Substitutions in a minibinder against a bacterial nucleotidyl transferase domain protein

The target is a polymerase nucleotidyl transferase domain-containing protein from bacteria.

Target sequence: MYSDTDFQNIKDIIIKHIPTASSVILFGSYANGTAHEKSDLDILILLDKELEWKERHNVLNRIYRESGQIGYHIDFLLKTKNNFENDRVLPTLSRVVAREGRVLWTRN

Starting binder sequence: DEDEKLKKQLAKKINRKIKKLAKKIRSEESKKKLAELKEEFKKSDGEEYPAILQGLQDLEDVSRYLDQ

The structures here are computed rather than measured, so every effect on binding is a prediction too.

The first variant combines L10V and K13Y in the binder's first helix, where L10 rests against target Y64 and K13 forms salt bridges with target D40 and D75. When both enter the starting design, predicted binding declines. The variant cannot be placed reliably on the target, but a shorter hydrophobic side chain and a lost positive charge could each contribute. The start remains the running best.

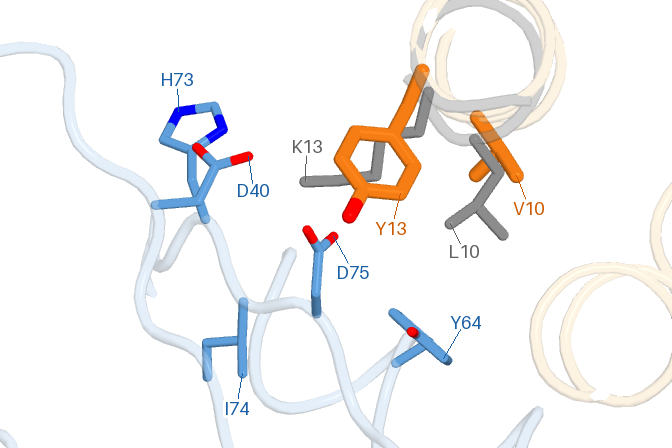
K13Y and L10V overlaid on the earlier pose, with old side chains gray, new ones orange and target residues, including D40, Y64 and D75, blue. Here and below, any dashes link polar atoms that lie close in one sampled model; the discussion ignores those that don't recur across predictions.

L10R changes the same neighbor of target Y64, while D61L replaces a third-helix aspartate that pairs with target K79 and hydrogen bonds to target L93 and S94. This pair tends to worsen modeled binding and is dropped. Again no dependable pose emerges. Adding charge at a packing site and removing it from a polar site are both plausible costs.

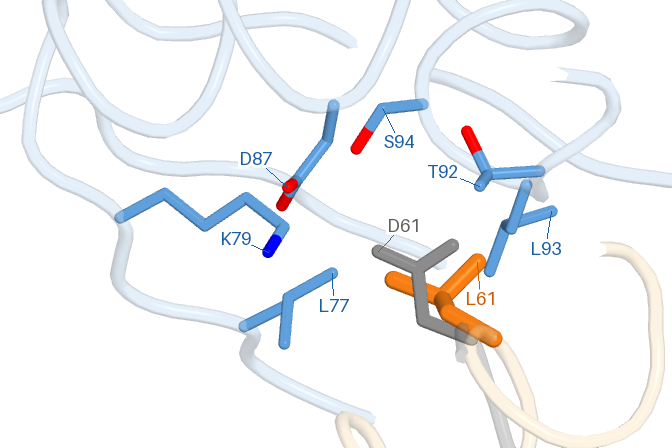
D61L overlaid on the earlier pose, near target K79, L93 and S94.

Q9M alters a residue that only grazes the target, and Y65F alters one lying against target P91, T92 and V96. The short version: likely no change in predicted binding, so neither is kept. M9 reaches target Y64, while F65 sits against target L90 and P91, perhaps trading one set of contacts for a comparable one.

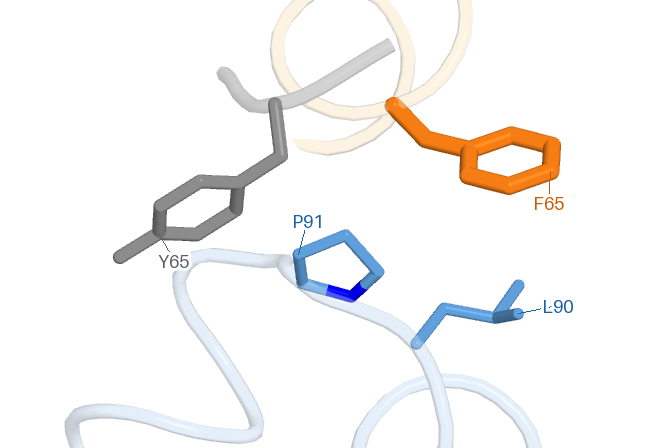
Y65F near target L90 and P91, with the old binder overlaid on the new pose.

Next come L6F, P50A and Q54E. Binder L6 touches target Y64 and R65, P50 touches target L60, N61 and Y64, and Q54 hydrogen bonds to the backbone of target L78. With all three introduced, predicted binding holds steady and the running best stays. F6 adds contact with target N61, A50 leaves target Y64, and E54 pairs with target R56. Binder D61 loses its salt bridge to target K79, so gains and losses may cancel.

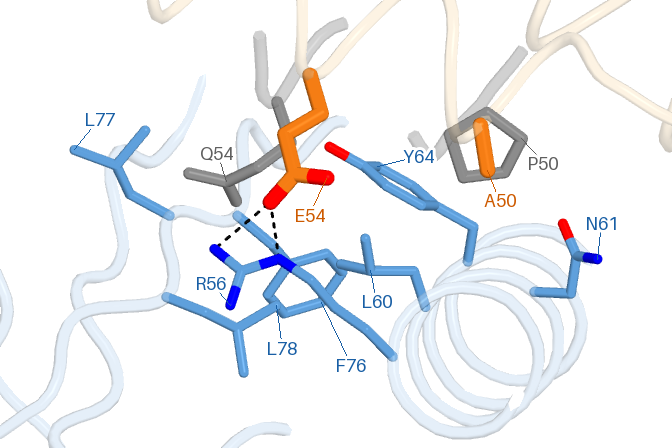
Q54E and P50A with target R56, L60, Y64 and L78.

Consider L6F with A51L and Q57L, where A51 just brushes target L60 and Q57 hydrogen bonds to the backbone of target F76. This set greatly improves predicted binding and becomes the running best. F6 stays against target Y64 and R65, L51 meets target H57, and L57 lies across target D75 and L77. The added nonpolar packing probably outweighs the lost hydrogen bond, especially as binder Q54 takes that bond over, though no single substitution can be credited.

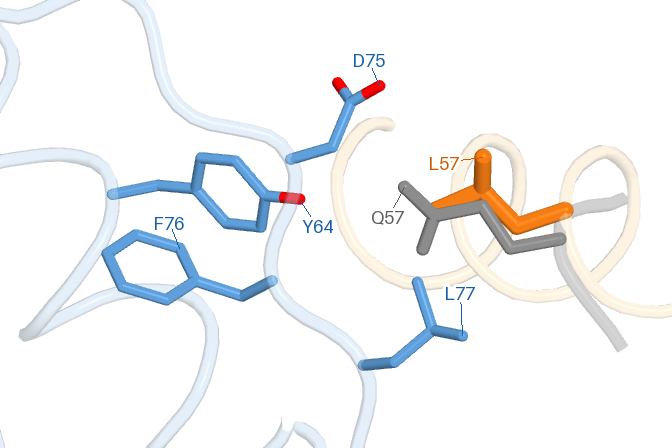
Q57L with target D75, F76 and L77.

E47D and R64G change loop residues: E47 makes a backbone hydrogen bond with target H57, and R64 leans on target L93. In short, binding is predicted to improve, and both carry forward. D47 keeps the backbone bond, and G64 hardly meets the target. Elsewhere, binder K13 bonds to the backbone of target I74 and R16 regains a salt bridge with target D40, so the benefit may come indirectly from how the binder settles.

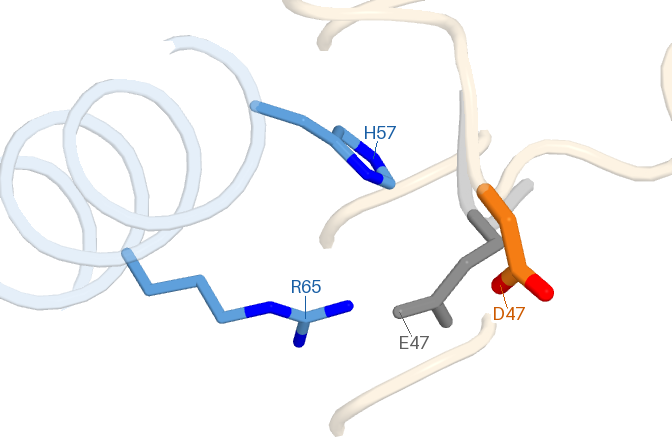
E47D with target H57 and R65.

Q9M, E60A and L66Y all replace residues with no lasting target contact. When they enter the running best, modeled binding improves, and all are kept. Y66 nestles against target F27 and L93, and neighboring binder D67 now touches target P91, while M9 makes only glancing contact and A60 none. An aromatic ring covering a hydrophobic patch is a reasonable explanation, although the other substitutions may contribute.

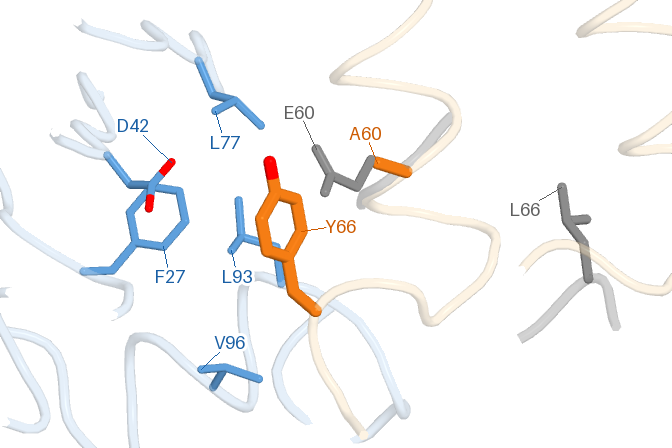
L66Y and E60A near target F27, L77 and L93, with the old binder overlaid on the new pose.

Consider L53F alone, at a third-helix position that contacts target Y64. It improves predicted binding and joins the running best. F53 still meets target Y64 and also reaches target D75, suggesting that the larger ring fills the space between the target's helix and strand more fully. Farther away, binder D67 gains a salt bridge with target R99, and K13 loses its bridge with target D40.

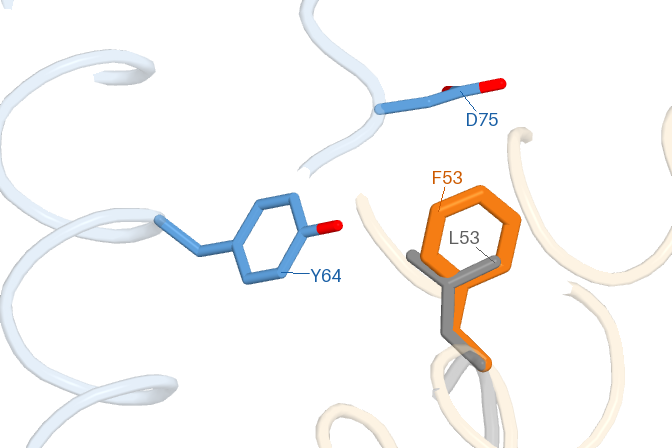
L53F with target Y64 and D75.

The next variant carries P50A, D58E and D67N. Binder P50 touches target H57, D58 skims target R56, and D67 pairs with target R95 and R99 while touching target P91 and V96. The short version: likely no change in computed binding, and nothing is kept. A50 meets target L60, and the longer E58 forms a salt bridge with target R56. That may compensate for neutral N67, which retains only the contact with target P91.

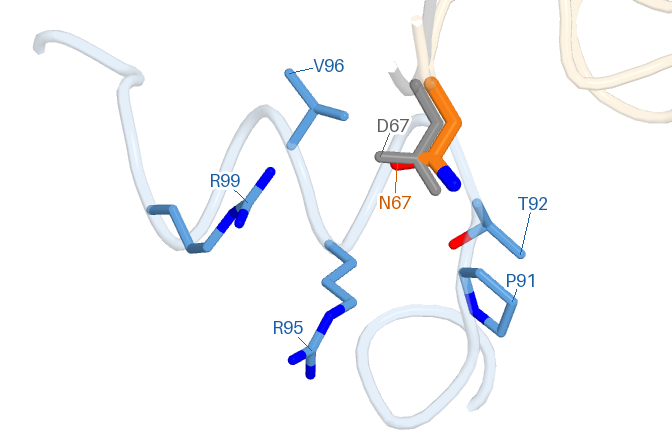
D67N with target P91, R95 and R99.

R16V replaces the salt-bridge partner of target D40, and D61E lengthens the acid that engages target K79 and the backbone of target L93. When both are introduced, predicted binding falls sharply, and the variant is discarded. V16 has no stable contact, while E61 keeps the salt bridge but loses the backbone bond. Binder L10 also leaves target Y64. Either substitution could be responsible, but preserving charge may not be enough at position 61.

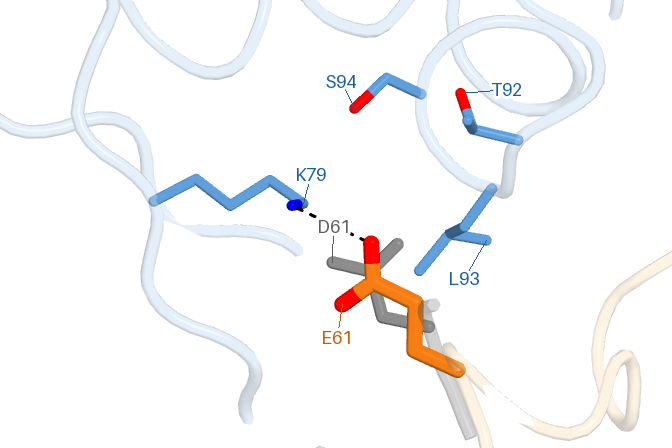
D61E with target K79, L93 and S94.

Consider A60E with D67N, changing an alanine that makes no steady contact and the aspartate paired with target R95 and R99. Together they tend to worsen predicted binding and are not kept. E60 finds no partner, N67 loses the salt bridges, and binder Y66 slips off target F27. Unlike the earlier D67N variant, this one has no new bridge to target R56, which may explain the difference.

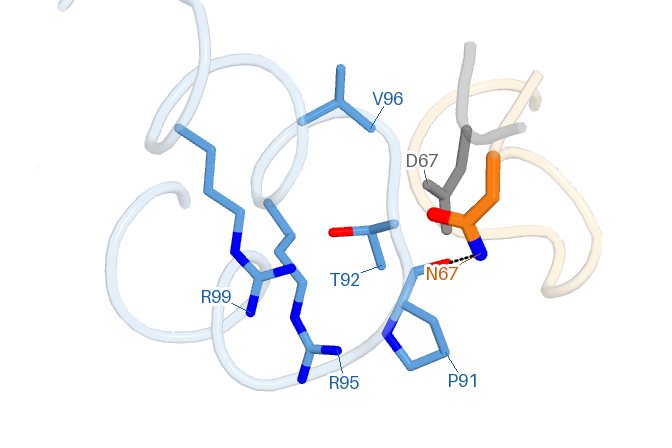
D67N beside target R95, V96 and R99.

L57Q and Y66L restore starting residues, replacing the leucine against target D75 and L77 and the tyrosine against target F27 and L93. The prediction in brief: likely worse binding, so the running best stands. Q57 recovers its bond to the backbone of target F76, but L66 makes no sustained contact. The restored hydrogen bond apparently cannot repay the packing lost across both sites.

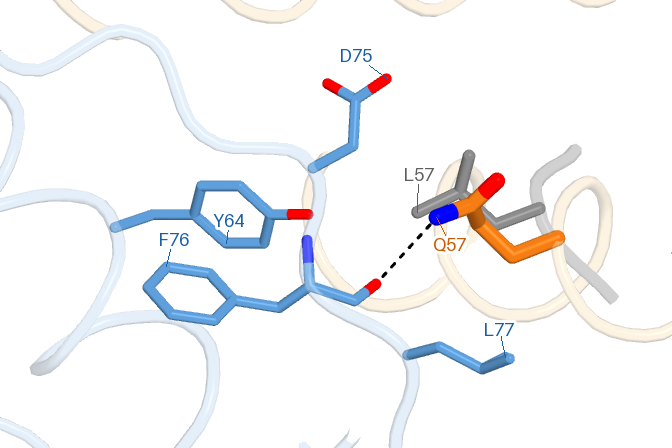
L57Q with target D75, F76 and L77.

F6W, L57F and D67L change the residues facing target Y64 and R65, D75 and L77, and R95 and R99, respectively. When they are introduced, modeled binding declines, and they are set aside. The binder shifts position: W6 adds target N61, F57 meets target L77 and L93, and L67 keeps only target P91. Binder F53 loses target Y64. The bigger rings may disturb the fit, and leucine cannot replace the salt bridges.

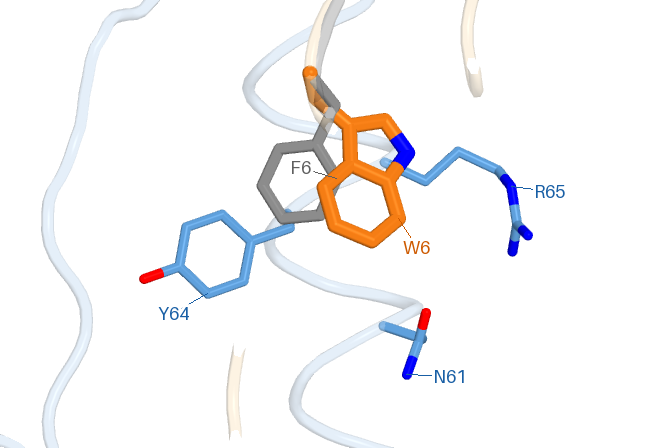
F6W near target N61, Y64 and R65, with the old binder overlaid on the new pose.

Consider L10K, F53V and D61Q, where L10 and F53 both press against target Y64 and D61 pairs with target K79. This combination makes predicted binding much worse and is rejected. With no trustworthy pose, the new contacts are unknown. Weakening the hydrophobic cluster around target Y64 while neutralizing binder position 61 probably undermines separate parts of the interface at once.

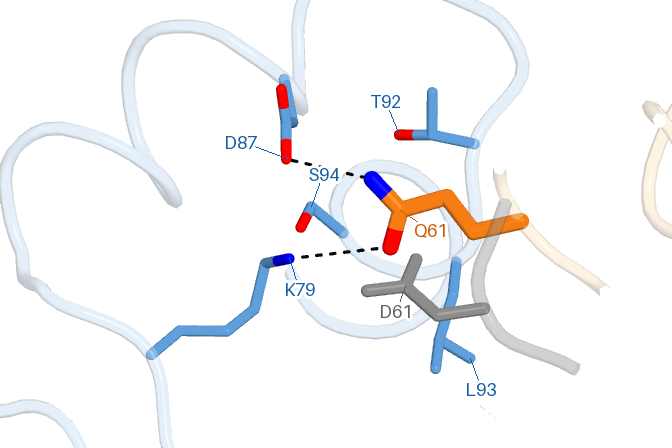
D61Q with target K79, D87 and L93.

In the variant with E2F, E48R and L57A, the old E2 hydrogen bonds to target Q69, E48 lightly touches target H57, and L57 covers target D75 and L77. The short version: likely far worse binding in the model, so none is kept. F2 lies against target G68 and Q69, R48 stays peripheral, and A57 retains only target L77. Alanine may leave that site underfilled, although the charge changes and the lost bridges from binder K17 and D67 to target D75 and R99 could also matter.

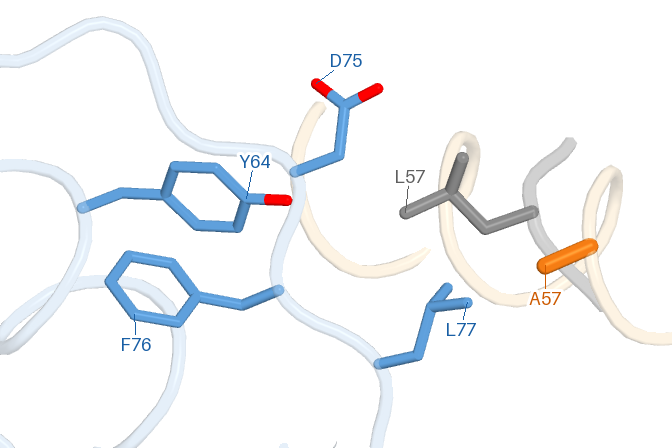
L57A with target D75, F76 and L77.

A60P, Y66L and D67N replace a helical alanine without steady contacts, the ring against target F27 and L93, and the partner of target R95 and R99. When they enter the running best, predicted binding drops steeply, and they are discarded. L66 moves to target P91 and T92, N67 disengages, and binder D61 loses its bonds to target K79 and L93. P60 has no target partner, but proline may distort the helix and displace the residues after it.

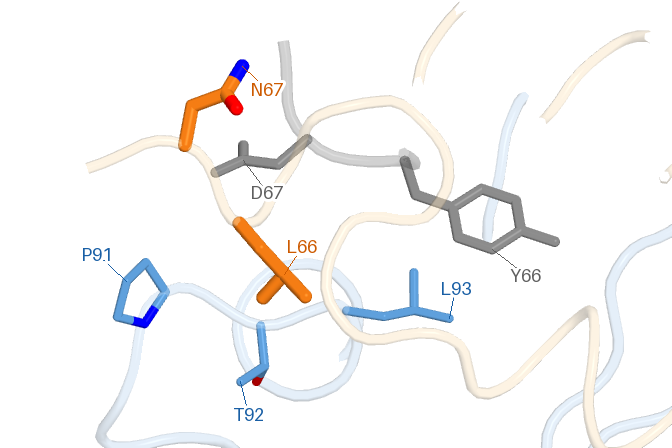
Y66L and D67N near target P91, T92 and L93, with the old binder overlaid on the new pose.

The best design overall carries L6F, Q9M, E47D, A51L, L53F, Q57L, E60A, R64G and L66Y. It has a confidently modeled interface and is predicted to bind far better than the start.

Final binder sequence: DEDEKFKKMLAKKINRKIKKLAKKIRSEESKKKLAELKEEFKKSDGDEYPLIFQGLLDLADVSGYYDQ

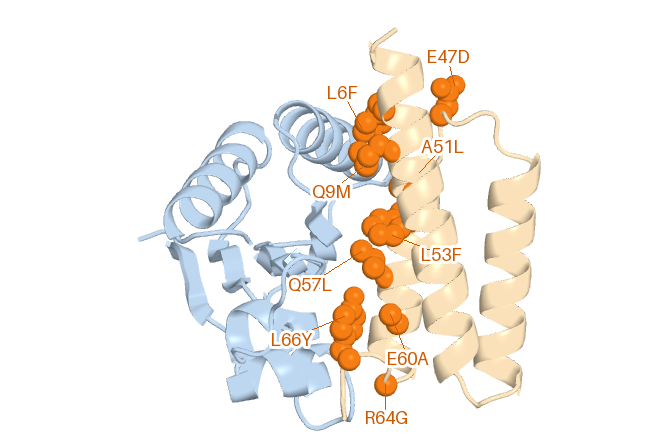
The final complex, with the target pale blue, the binder pale orange and side chains that differ from the start as orange spheres.

Against this target, the predictions favor well-sized hydrophobic side chains: binder F6, L10 and F53 around target Y64, L51 against target W53 and H57, L57 across target D75 and L77, and Y66 against target F27 and L93. Only the advantage of phenylalanine over leucine at position 53 is isolated; the other preferences are inferred from combinations.

They also favor complementary charges around that packing. Basic binder K13, R16 and K17 face target D40 and D75, while acidic D3 and D67 face target R65 and the R95 and R99 pair, respectively. Aspartate appears best suited to binder position 61, where it reaches both target K79 and the backbone of target L93. The predictions argue against combinations that shrink or charge the cluster around target Y64, replace binder D61, make position 57 smaller, bulkier or polar, remove the ring at 66, give up salt bridges without compensation, or put proline at position 60.